Interviewer: The target is an Abi family protein from Photorhabdus.

Target sequence: MAHIPYSKSHRKPIDLIGDLEEKGLNFKDKVLAEHILSFISYYRFKIYLFQFMYQNEEGKKQFLDGVFFENGLDIYRFDESLRNYIFRIIFRLEIKFRSRLDHTIPNKLQDAVFST

Starting nanobody, numbered sequentially along the chain: QVQLQESGGGTVQPGGSLKLSCSAAPEYTSIIKVMGWFRQAPGQEREFVAGINLKNEYAYYADSVKGRFTISRDNAMNAVYLQMNSVKAEDTAVYYCAASEKTAVSDRERFYKYWGQGTQVTVSS

Predicted structure:
């Protein structure tokens, strides 16, 4: 992956939208896009756009035809929901395993296993 | 310079309909990806109306015309049409056809490299 100069990361959300349009990205709702980009750094958000990009014959990165900012936003929302769900499962499993260890392992040994 | 030919302008009553058309010279069919319409009323800055991607037909509209105007393309003629329905006095302006080599349908003037001469639309009772 070619490195993008950090000077582009200093741009306001409205300027970032223009840069993305230059690369072929469409926007159904620019007001929403500007709002999202003001809360979520572009550095973090662009990860959800990478799968829609390719290098053209001139070596420049461009978006595939028919791709929207909202496609990346949908992936972002799914990823956030999935992480939250997985966190809840892991937390519940940890409680269940700790409860079973309490019944089969003495408290002194259990403290040594989990004390760090 | 690309020659864009607009037609269909004229006078229409409020609530009426009008259809604008725009075509590009044949030698530019391979480089033009997006076509659209801007308009300028006297004393105002030129504003985006609608645009369409010629390959996938994705259309984007200014909020002020959503639901009233429809942009479409003609595959055979490399042309676009702006169907203006339920017109209002505020729609009175010179309408400019514009074309872009970029694939995104943008409402920003700087993306449109080629421009027509404009056609007058007047909404009056």
């Amino acid at each position: 992956m070619a490195h993008i100069p950090y000077s582009k990361s200093h741009r306001k959300p409205i300027d970032l939208i223009g840069d993305l349009e230059e690369k072929g990205l469409n926007f159904k709702d620019k007001v929403l896009a500007e709002h999202i980009l003001s809360f979520i750094s572009y550095y973090r958000f662009k990860i959800y756009l990478f799968q829609f990009m390719y290098q053209n014959e001139e070596g420049k990165k461009q978006f595939l035809d028919g791709v929207f900012f909202e496609n990346g936003l949908d992936i972002y929302r799914f990823d956030e929901s999935l992480r939250n769900y997985i966190f809840r499962i892991i937390f519940r499993l940890e409680i269940k395993f700790r409860s079973r260890l309490d019944h089969t392992i003495p408290n002194k040994l259990q403290d040594a296993v989990f004390s760090t | 310079q690309v020659q864009l030919q607009e037609s269909g302008g004229g006078t229409v009553q409020p609530g009426g309909s009008l259809k604008l058309s725009c075509s590009a010279a044949p030698e530019y069919t391979s480089i033009i990806k997006v076509m659209g319409w801007f308009r300028q009323a006297p004393g105002q800055e030129r504003e985006f109306v609608a645009g369409i991607n010629l390959k996938n037909e994705y259309a984007y509209y200014a909020d002020s015309v959503k639901g009233r105007f429809t942009i479409s393309r003609d595959n055979a003629m490399n042309a676009v049409y702006l169907q203006m329905n339920s017109v209002k006095a505020e729609d009175t302006a010179v309408y400019y056809c514009a074309a872009s080599e970029k694939t995104a349908v943008s409402d920003r003037e700087r993306f449109y490299k080629y421009w027509g001469q404009g056609t007058q639309v007047t909404v009056s009772s």

All structures and binding outcomes here are computed, and none has been tested experimentally.

What does the nanobody swap F111Y do?

Designer: It is predicted to be neutral, so the starting nanobody remains the working design. In CDR3, F111 rests against the target's E21 and E22, while tyrosine keeps only E22. The binder's R108 also loses its packing on target I14, and R110 its salt bridge to E22, at no apparent net cost.

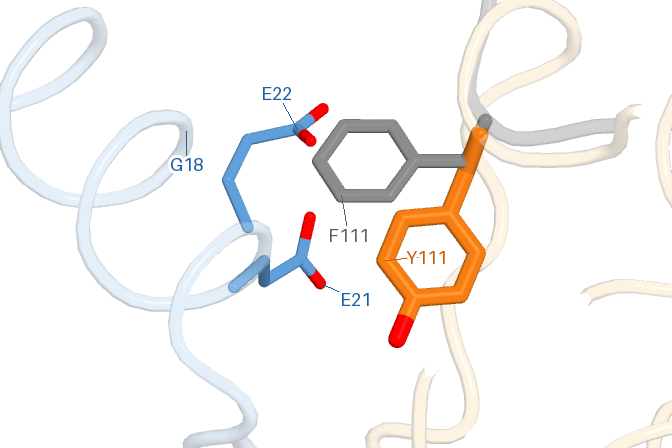
F111Y beside target G18, E21 and E22, with the old side chain gray, the new one orange and target residues blue. The close-ups each come from a single predicted structure, whose polar contacts are dashed; the text follows the consensus of the predictions, so the two can differ.

Interviewer: What about Y58M/D107I?

Designer: This mutant is predicted to bind far worse. Y58, in CDR2, lies against target N26 and F68, while D107, in CDR3, pairs with target K30 despite sitting near the like-charged E21. The mutant cannot be placed reliably, and losing either the ring or the salt bridge could be responsible.

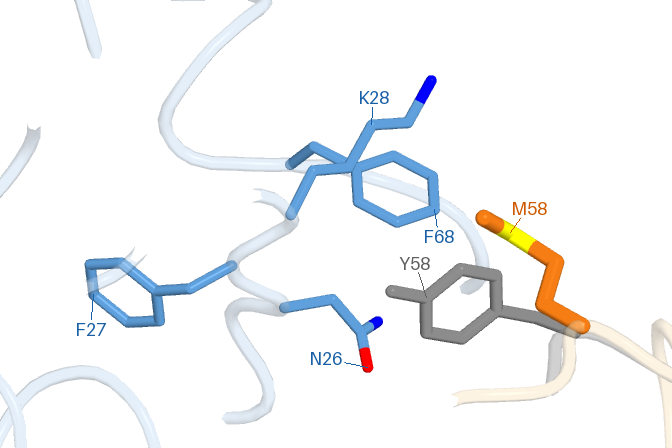
Y58M overlaid on the earlier pose, with target N26, F27, K28 and F68.

Interviewer: And Y58I/F111W?

Designer: Computed binding drops sharply, and no dependable complex emerges. Isoleucine may fit poorly where the flat Y58 ring meets N26 and F68, or tryptophan may be too bulky against E21 and E22. The pair cannot separate these explanations.

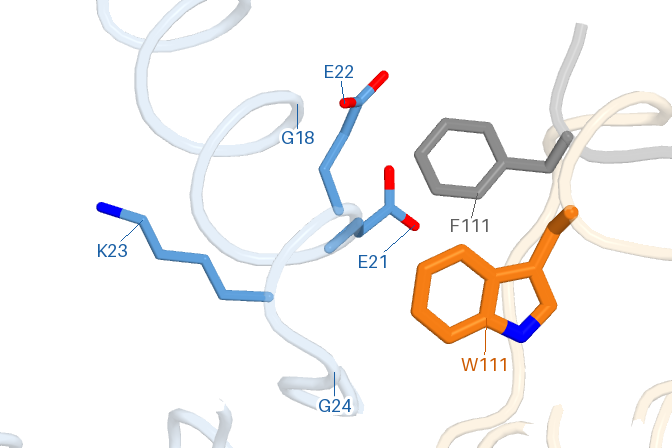
F111W with target G18, E21, E22, K23 and G24.

Interviewer: How does K55R/K102I fare?

Designer: It is predicted to strengthen binding and becomes the working design. In CDR2, arginine keeps lysine's salt bridge to target D65 and adds packing there, as does the binder's T103. In CDR3, I102 gives up a salt bridge to E22 and only grazes E21 and E22. The R108–I14 and R110–E22 contacts also go. A closer fit around D65 may outweigh those losses, but neither swap can be credited alone.

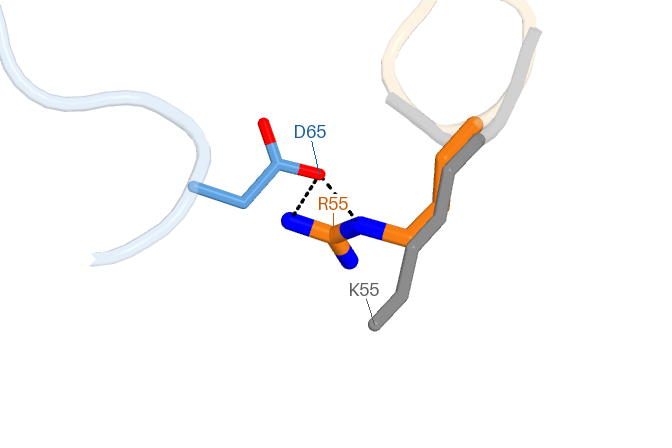
K55R with target D65.

Interviewer: What happens with F111K?

Designer: It is predicted to be strongly deleterious. In the working design, F111 covers target G18, E21 and E22, but with lysine the binding position becomes uncertain. A positive charge looks attractive beside two glutamates, yet this spot probably needs nonpolar bulk against the helix and the glutamates' carbon chains.

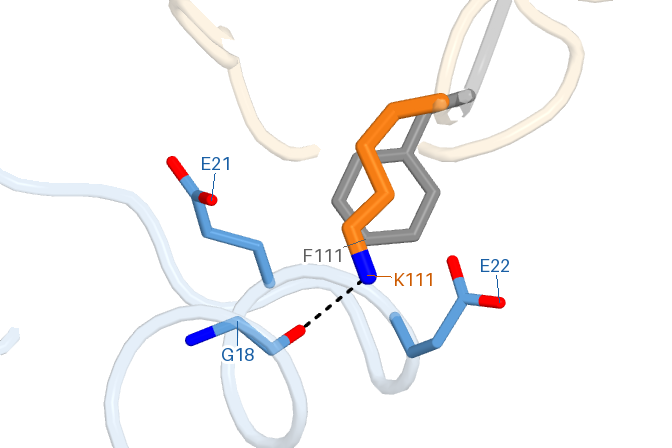
F111K with target G18, E21 and E22.

Interviewer: And S106P?

Designer: Computed binding falls steeply. S106, in CDR3, hydrogen-bonds to target E21, whereas the proline mutant has no trustworthy pose. Proline has neither a hydroxyl nor a backbone NH to donate, and it restricts the loop, so both bonding and shape may suffer.

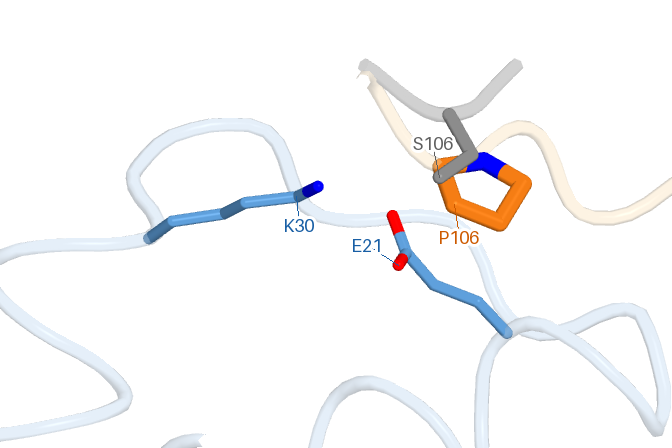
S106P overlaid on the earlier pose, with target E21 and K30.

Interviewer: What does F111L do?

Designer: Predicted binding is about unchanged, and the working design keeps F111. Leucine still packs against E21 and E22, though not G18. Elsewhere, the binder's N56 loses a hydrogen bond to D65, and Y58 its contact with N26. Nonpolar bulk seems sufficient at 111, even without a ring.

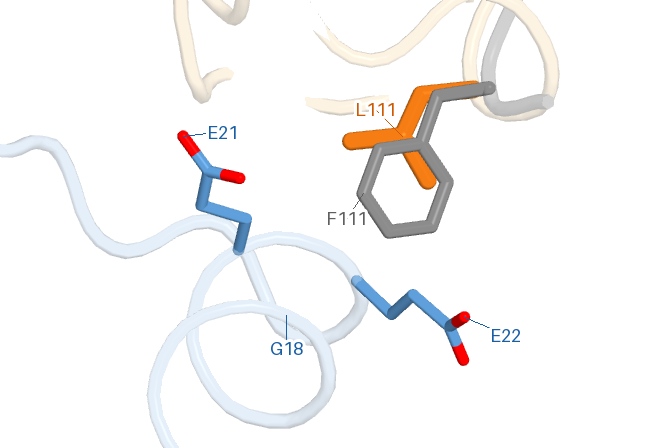
F111L with target G18, E21 and E22.

Interviewer: How about E109G?

Designer: This mutant is predicted to bind better and is carried forward. Neither residue at this CDR3 position touches the target consistently, so contacts don't explain the gain. Glycine might ease the loop's turn, or removing a negative charge might help near an acidic surface.

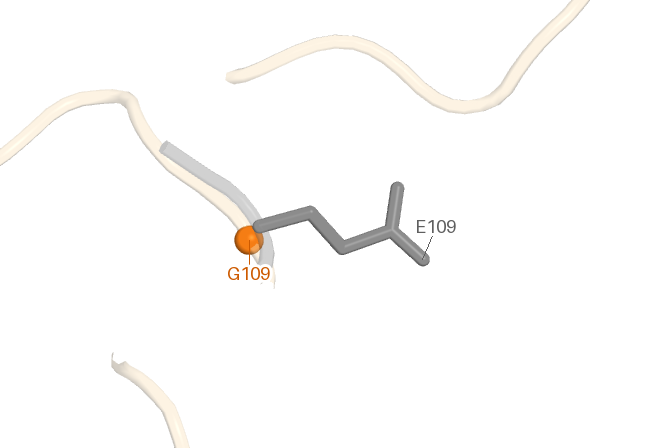
E109G, with no target residue close enough to draw.

Interviewer: And N56T?

Designer: It is predicted to be neutral and is not kept. In CDR2, N56 hydrogen-bonds to target D65, while threonine only brushes D65 and G66. New hydrogen bonds from the binder's R55 and T103, to the backbones of target D65 and G24 respectively, may compensate.

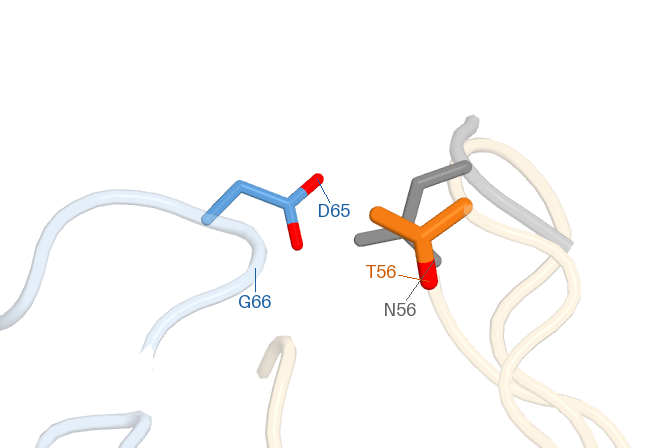
N56T with target D65 and G66.

Interviewer: What comes of Y58E?

Designer: It is predicted to weaken binding greatly. Tyrosine's packing on N26 and F68 gives way to an unresolved interface. This swap isolates position 58, suggesting that a flexible, charged carboxylate is a poor substitute for a ring beside the target's F68.

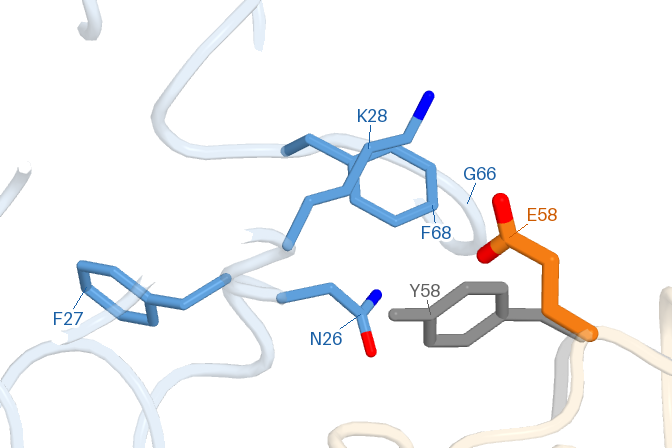
Y58E overlaid on the earlier pose, with target N26, F27, K28, G66 and F68.

Interviewer: And Y58F?

Designer: Computed binding holds about level, so Y58 stays. Phenylalanine retains N26 and F68 and adds target K28, while the binder's T103 gains hydrogen bonds to G24 and N26 that involve backbone atoms. The ring appears to matter, and its hydroxyl seems dispensable.

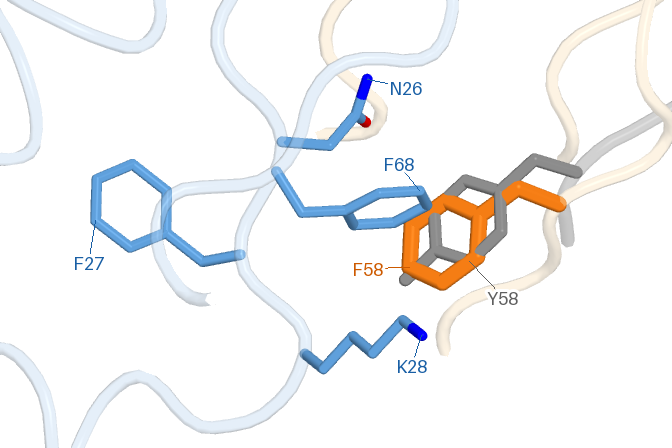
Y58F with target N26, F27, K28 and F68.

Interviewer: What about N53D/R110K?

Designer: The pair is predicted to bind much worse, with no convincing placement on the target. N53, in CDR2, hydrogen-bonds to D65, whereas R110, in CDR3, has only glancing contact with G18 and E22. Aspartate could repel D65, making N53D the likelier cause, though neither swap is tested alone.

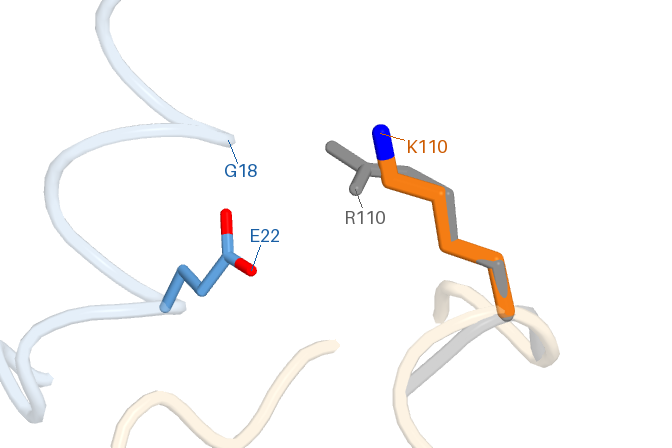
R110K overlaid on the earlier pose, with target G18 and E22.

Interviewer: How does L54P fare?

Designer: Computed binding goes up, and this mutant becomes the working design. Neither leucine nor proline makes lasting target contact from this CDR2 position, and neighboring R55 even loses its packing on D65 while keeping the salt bridge. Contacts leave the gain unexplained, though proline may steady the loop between N53 and R55.

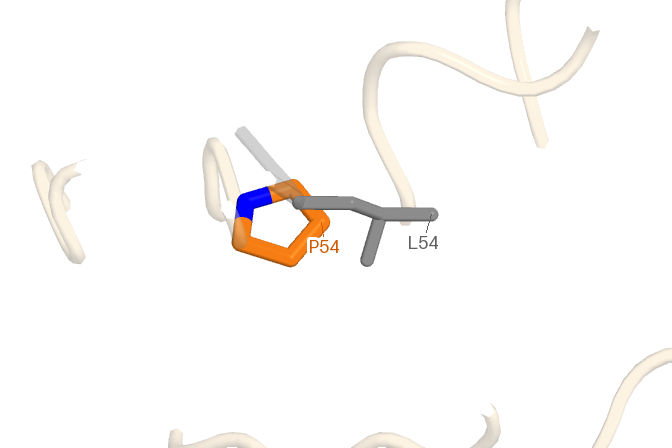
L54P, with no target residue close enough to draw.

Interviewer: And I102R/D107G?

Designer: That combination is predicted to be highly deleterious, and its pose is unreliable. I102 only skims E21 and E22, so arginine might have found a partner there, but glycine removes D107's salt bridge to K30 and may loosen CDR3. Both mutants lacking D107 fare badly, although each carries a second swap.

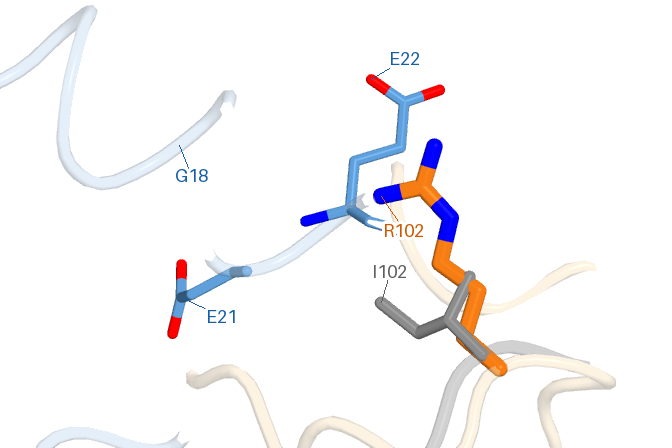
I102R overlaid on the earlier pose, with target G18, E21 and E22.

Interviewer: What does N56S/V105P do?

Designer: It is predicted to weaken binding severely, leaving no well-defined complex. N56 now makes only faint contact with target G66, but the backbone of V105, in CDR3, hydrogen-bonds to target N26. Proline could disrupt that bond or bend the loop, though a contribution from N56S cannot be excluded.

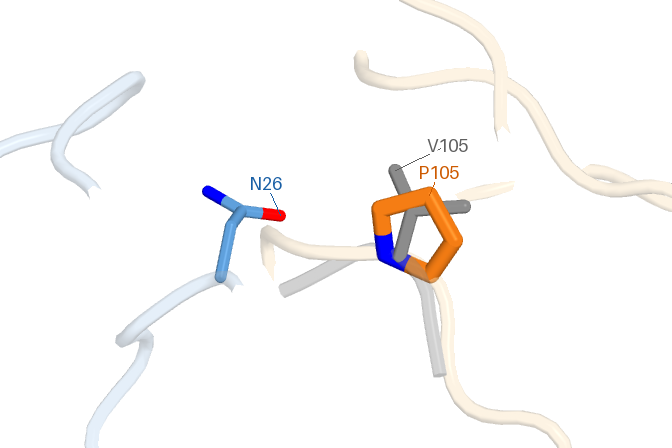
V105P overlaid on the earlier pose, with target N26.

Interviewer: Which design comes out best overall?

Designer: The one carrying L54P/K55R/K102I/E109G, which is predicted to bind far better than the start, with a confidently modelled interface.

Its sequence: QVQLQESGGGTVQPGGSLKLSCSAAPEYTSIIKVMGWFRQAPGQEREFVAGINPRNEYAYYADSVKGRFTISRDNAMNAVYLQMNSVKAEDTAVYYCAASEITAVSDRGRFYKYWGQGTQVTVSS

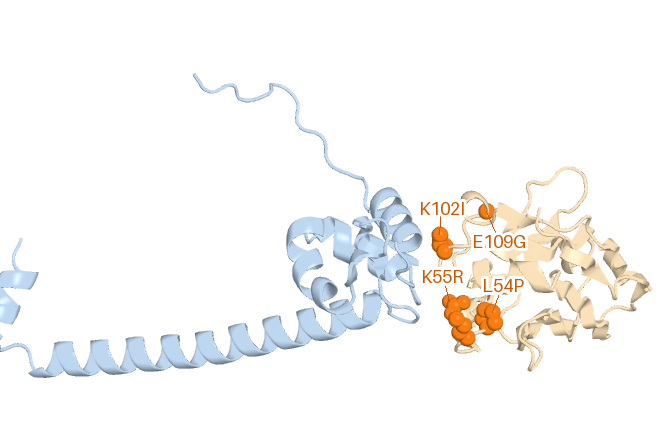
The whole final complex, with the target pale blue, the binder pale orange and side chains that differ from the start as orange spheres.

Interviewer: So what does this target want from a binder?

Designer: The predictions favor CDR2 meeting the target's D65 with a hydrogen-bonding N53 and a positive R55, helped by packing from T103 in CDR3. An aromatic ring at 58 suits target N26, K28 and F68.

Along CDR3, the small A104 fits against target E21 and G24, and the V105 backbone bonds to N26. S106 hydrogen-bonds to E21, and the acidic D107 pairs with K30. R108 forms a salt bridge with E21, packs on G18 and bonds to the I14 backbone. Position 111 favors phenylalanine, leucine or tyrosine over the helix around E22. Away from direct contact, proline at 54 and glycine at 109 improve predicted binding.

The predictions argue against glutamate at 58, lysine at 111 and proline at 106. Paired swaps suggest, less firmly, avoiding aspartate at 53, proline at 105 and the loss of D107.